Varying a minibinder against a bacterial thiamine-binding protein

The starting design is a 94-residue minibinder that lays one strand alongside a strand of its target, a bacterial thiamine-binding protein domain-containing protein. All structures and binding effects here are computed, not measured, and may be mistaken.

Target: MAVVEISVTPLGTGTPSVSEYVAECLKIVQESGLSYQLTPMGTILEGEIEDILAVVQRMHQAPFAAGAVRVSTLIKIDDRRDRADHSMAGKMASVTKRLGKP

Starting design: SNEGDEEPVATEATGKLKDGDHVADLEVVVVRYKNEKGEEVYSADALLIITPADDPDDILYRFLMTLYYGKKTIEEAKEAARAWARYVVEILLQ

Modelled complex:
Amino acid sequence: MAVVEISVTPLGTGTPSVSEYVAECLKIVQESGLSYQLTPMGTILEGEIEDILAVVQRMHQAPFAAGAVRVSTLIKIDDRRDRADHSMAGKMASVTKRLGKP
Amino acid sequence: SNEGDEEPVATEATGKLKDGDHVADLEVVVVRYKNEKGEEVYSADALLIITPADDPDDILYRFLMTLYYGKKTIEEAKEAARAWARYVVEILLQ
Repeated sequence: MAVVEISVTPLGTGTPSVSEYVAECLKIVQESGLSYQLTPMGTILEGEIEDILAVVQRMHQAPFAAGAVRVSTLIKIDDRRDRADHSMAGKMASVTKRLGKP
Repeated sequence: SNEGDEEPVATEATGKLKDGDHVADLEVVVVRYKNEKGEEVYSADALLIITPADDPDDILYRFLMTLYYGKKTIEEAKEAARAWARYVVEILLQ
């Protein structure tokens, strides 16, 4: 289980509408089903790393539809698995196994 | 809380990972701490920066992360950070 803070900063030739991409990012977060909290600096998510990374990818892409030319995304992750030995080993082994299978 | 009991014990700048038009650059600080059982274990504080291969000043993603995985050795903590970075690159850039 991880706690993550995500801050998406769009850049463009003109100023993209802040409200447009913020609304799309919020929709993405809501559709994810993850526990979340909006902050003045970004969005806090709680969940499994795989689910969070999928949300990060979608949020990063959203400002391009609103006219951004470049997007810079900051992600701060606190991932605590030192109490669930099975969970850590199983998750890493599962990912390696899937990627190692041709 | 006991955050003051964490000690940095190793650093590593791993080489850049190429992935088509992108470069991922990983820096790791291994931190020693005590788990809930009082055992000395290791975590990784990682900085992962992803840029276009042709524009290293254009930071697309910046990950600041603490991996409290409770590894028994410094090298296991480093490898956990490397594995995580490879996984992130595969998910985000694919």

Binder residues L60 to Y68 form backbone hydrogen bonds along target T73 to R81. Beside this pairing, the binder's helix rests against a target helix bearing E50, L53 and Q57. Each step mutates the parent sequence, the best binder so far, which is replaced only when a variant ranks better.

1. What does Y69I do to a loop tyrosine that hydrogen-bonds to target D79 and lies against R81? The modelled interaction gets weaker. Isoleucine makes no lasting contact, probably because it lacks both the hydroxyl and the reach of the ring.

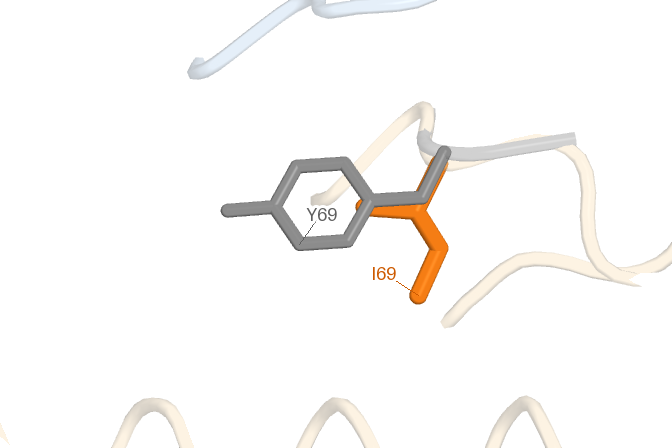
Y69I, with the old side chain gray and the new one orange; target residues, blue in other close-ups, are too distant to draw. Here and below, any dashes link polar atoms that lie close in one sampled model; some don't hold up in repeat predictions, and the text doesn't count them.

2. Binder L67, on the pairing strand, only grazes target D79, so how does L67E fare? It is far less likely to bind, by the model. No reliable pose emerges. A carboxylate near D79 may be repelled, and the leucine may also support the binder's own fold.

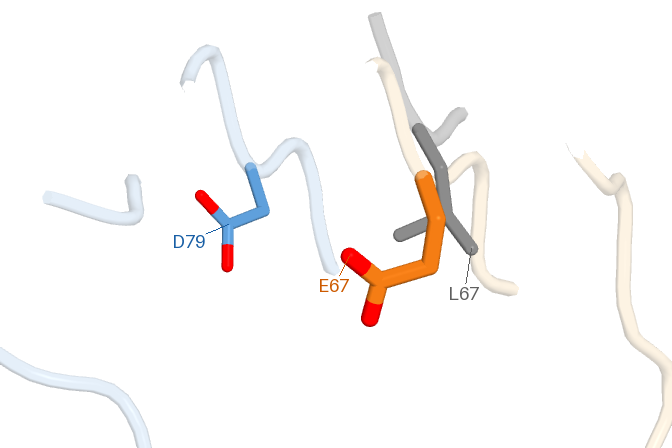
L67E beside target D79.

3. What follows from V88R, where the binder's helix meets target L53? The variant ranks far worse, and its placement is uncertain. A long, charged side chain presumably fits poorly where a small hydrophobic one sat.

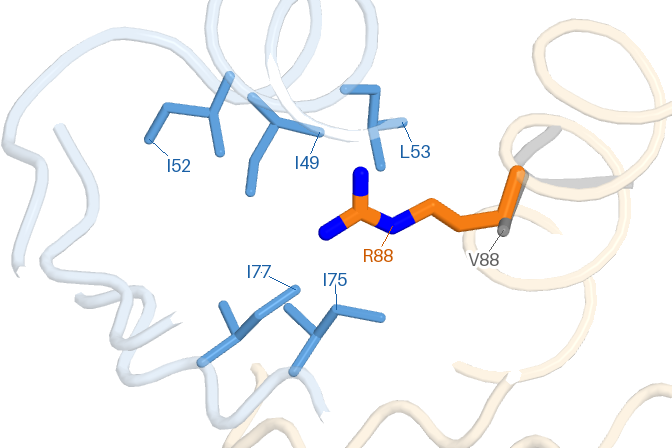
V88R, laid onto the parent's pose, with target I49, I52, L53, I75 and I77.

4. Binder Y68 pairs its backbone with target D79 and R81 and leans on R80. What should we expect of Y68R? The modelled interaction gets much stronger, and Y68R enters the parent sequence. Arginine keeps those contacts and adds a backbone hydrogen bond to target D82. The longer pairing and the acidic neighborhood plausibly outweigh the like charge of R80.

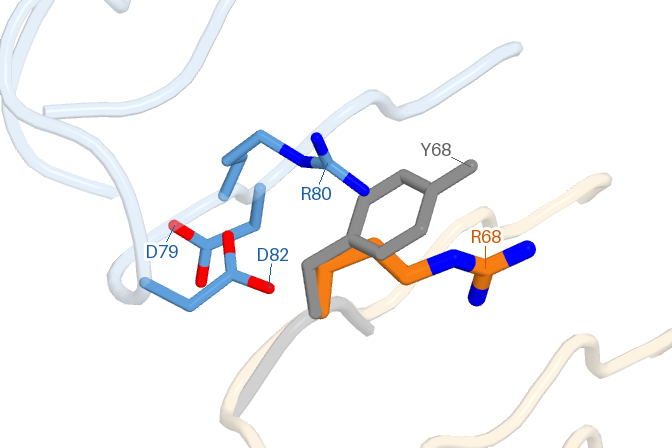
Y68R with target D79, R80 and D82.

5. And Y33K, on another binder strand, where tyrosine touches and hydrogen-bonds to target D82? This is expected to be a weaker binder. Lysine loses D82 and sits near the positive target R80, which likely costs more than a new salt bridge from binder R68 to target D78 returns.

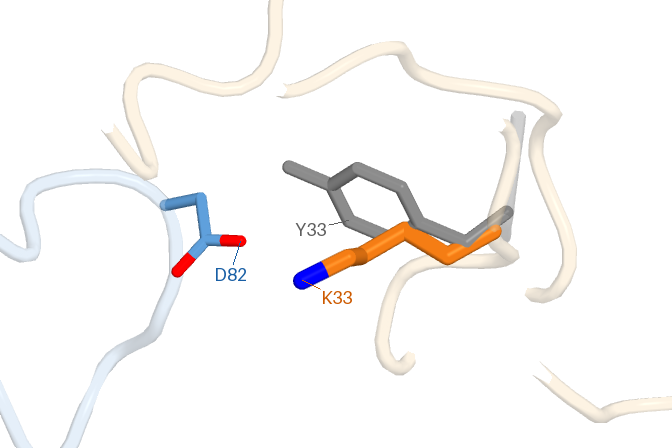
Y33K with target D82.

6. Binder Y61 nestles among target V56, H60, T73 and I75. How does Y61N compare? It ranks far worse, with no convincing docked arrangement. Asparagine is probably too small and polar to fill this space between the target's helix and strand.

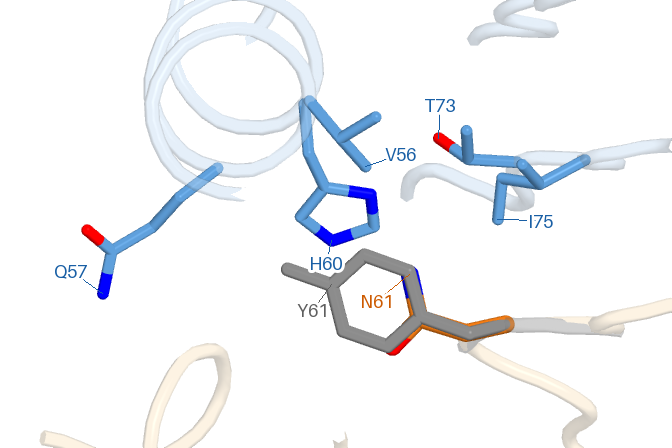
Y61N, laid onto the parent's pose, with target V56, Q57, H60, T73 and I75.

7. What about R62T/T66N? Binder R62 pairs with target T73 and I75 and touches L74, while binder T66 pairs with target I77 and D79. The ranking is essentially unchanged, so the parent sequence stays. All those contacts persist, as seems reasonable when the hydrogen bonds belong to the backbone.

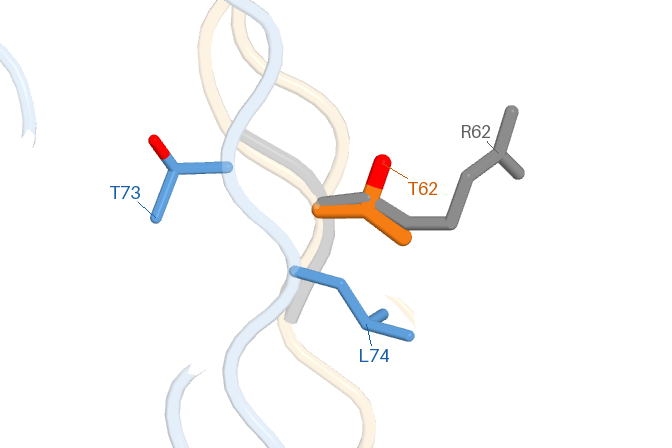
R62T with target T73 and L74.

8. Binder L64 pairs with target I75 and I77 and rests on L74 and K76. Where does L64Q land? It ranks about level and is not kept. Glutamine lets go of L74 but retains K76 and the backbone bonds, suggesting that the leucine's extra packing adds little.

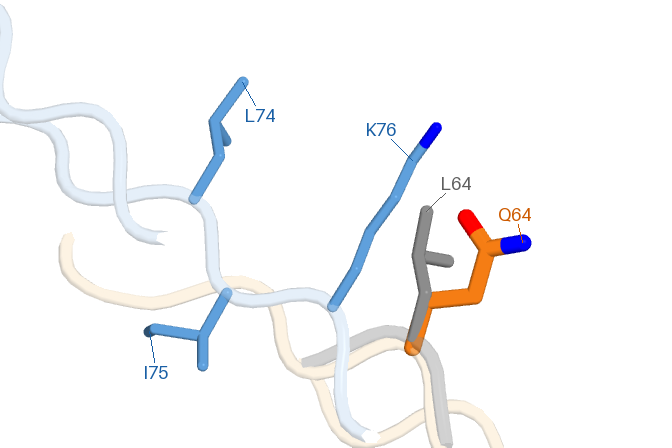
L64Q with target L74, I75 and K76.

9. What happens with W84E, at a helix position contacting target I49 and I77? The modelled interaction holds roughly steady, and the parent sequence remains. Glutamate gives up both contacts and lies near the like-charged target D79. The contacts do not explain why this costs so little.

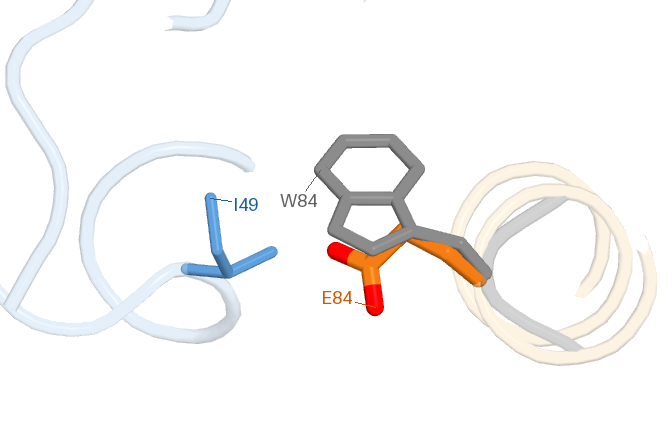
W84E with target I49.

10. How does Y61L/R68E fare, replacing both the ring beside target V56, H60, T73 and I75 and the arginine along target D79 to D82? By the model, binding is far less likely, and no dependable pose appears. Lost aromatic packing or an acid among aspartates could be responsible, but the pair cannot tell us which.

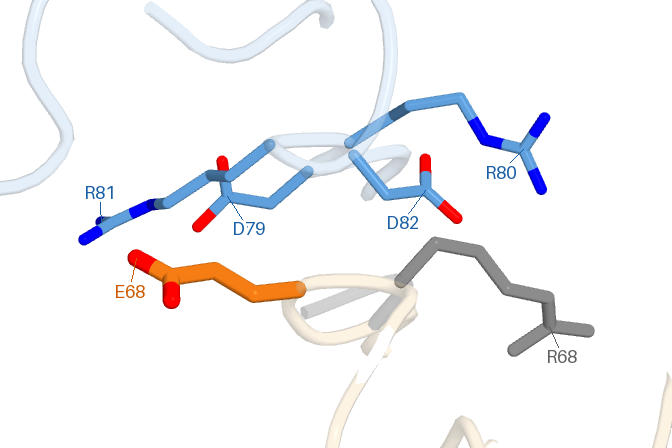
R68E, laid onto the parent's pose, with target D79, R80, R81 and D82.

11. What does L67N, an uncharged replacement, do where leucine brushes target D79? It ranks far worse. Asparagine hydrogen-bonds to the D79 backbone and binder E36 gains a salt bridge to target R83, but binder T66 loses its backbone bond to D79. Since both polar replacements suffer, hydrophobic character here probably helps hold the strand in shape.

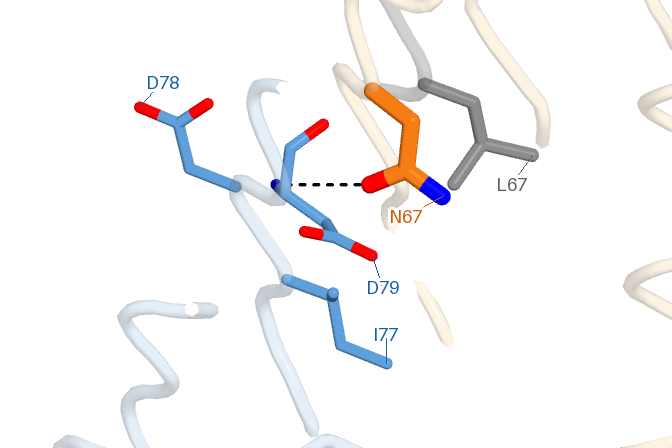
L67N with target I77, D78 and D79.

12. What comes of R62P, at the residue that pairs with target T73 and I75 and touches L74? A much weaker binder is expected, and the model cannot place it with confidence. Unlike the tolerated threonine, proline has no backbone NH and restricts the chain's shape, so it likely breaks the pairing.

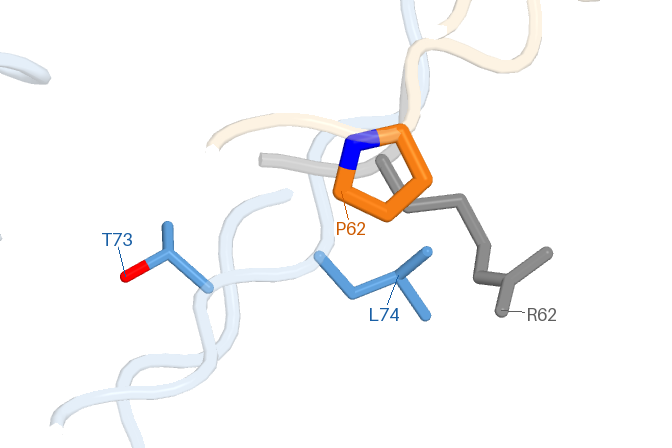
R62P with target T73 and L74.

13. Binder D58 lies against target R70, and binder Y87 against target I49 and L53. What is the effect of D58L/Y87M? The modelled interaction weakens. Both positions keep their partners and methionine adds target E50, while binder L64 slips off target L74. Removing an acid near R70 may hurt, though neither mutation is tested alone.

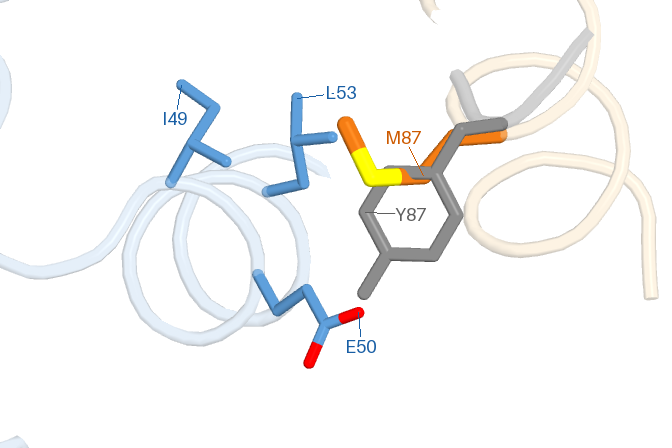
Y87M with target I49, E50 and L53.

14. How about Y87L, changing only that tyrosine over target I49 and L53? It ranks better and joins the parent sequence. Leucine merely skims target I49, E50 and L53, while binder I91 gains contact with E50. A smaller side chain may let the helices settle together, although the contacts alone hardly account for the gain.

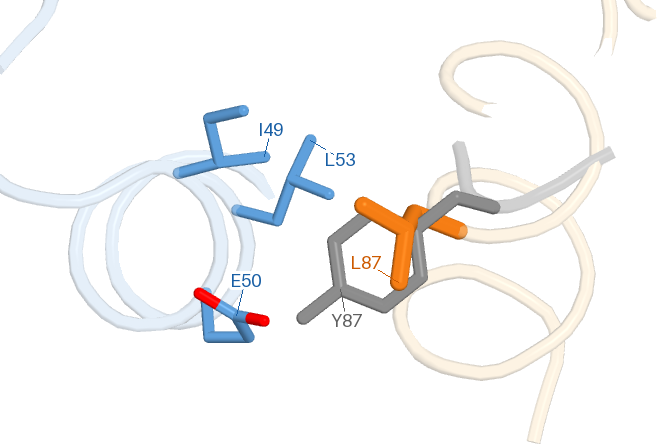
Y87L with target I49, E50 and L53.

15. What does E3D change, in a binder loop with no persistent target contact? The ranking barely moves, and the mutation is left behind. Aspartate also stays off the target, so shortening this acid presumably matters little.

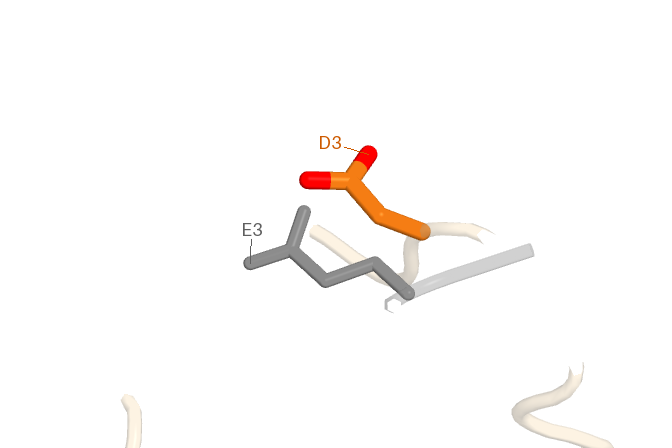
E3D, with no target residue near enough to draw.

16. Binder F63 contacts target L53, I75 and I77, and binder W84 now contacts target I49, L53 and I77. Where does F63V/W84M lead? It is expected to be a stronger binder, and both mutations are kept. Valine retains I75 and I77, methionine retains I49, and binder L87 settles against target E50. Binder Y61 loses target V56, and binder L92 loses its hydrogen bond to target Q57. Relief of crowding could explain the gain, but neither mutation can be credited separately.

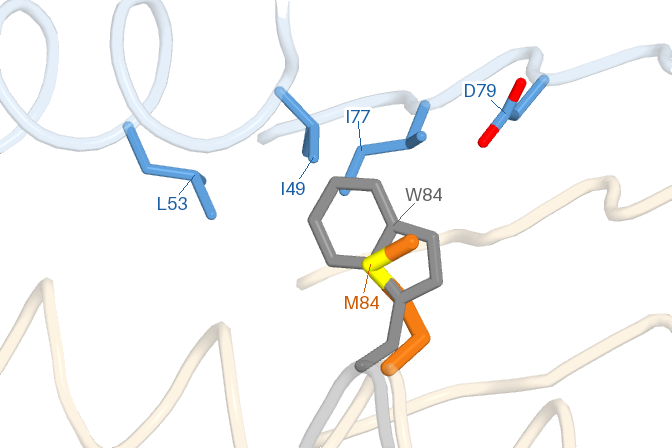
W84M with target I49, L53, I77 and D79.

The best design overall carries F63V/Y68R/W84M/Y87L. It ranks far better than the start, and its interface is predicted with confidence.

Final design: SNEGDEEPVATEATGKLKDGDHVADLEVVVVRYKNEKGEEVYSADALLIITPADDPDDILYRVLMTLRYGKKTIEEAKEAARAMARLVVEILLQ

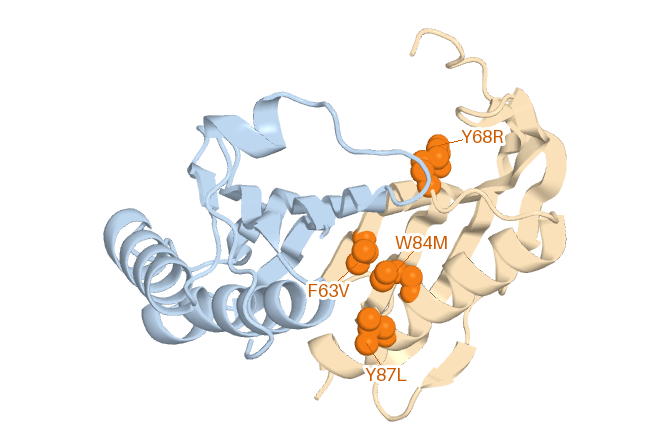
The final complex, with the target pale blue, the binder pale orange and the side chains that differ from the start as orange spheres.

What, then, does this target want? The predictions favor an unbroken binder strand from L60 to R68, paired with target T73 to D82. Binder positions 62, 64 and 66 work largely through their backbones and accept the polar replacements tried. Side chains matter more elsewhere on the binder: tyrosine at 61 between the target's helix and strand, leucine at 67, arginine at 68 beside the target's aspartates, and tyrosines at 33 and 69 to hydrogen-bond with target D82 and D79. Facing the target's I49, L53, I75 and I77 patch and its rim, the predictions favor modest hydrophobic side chains, such as binder V63, M84, L87 and V88 together. They disfavor proline in the pairing strand, a small polar residue at 61, polar residues at 67 and a bulky charge at 88.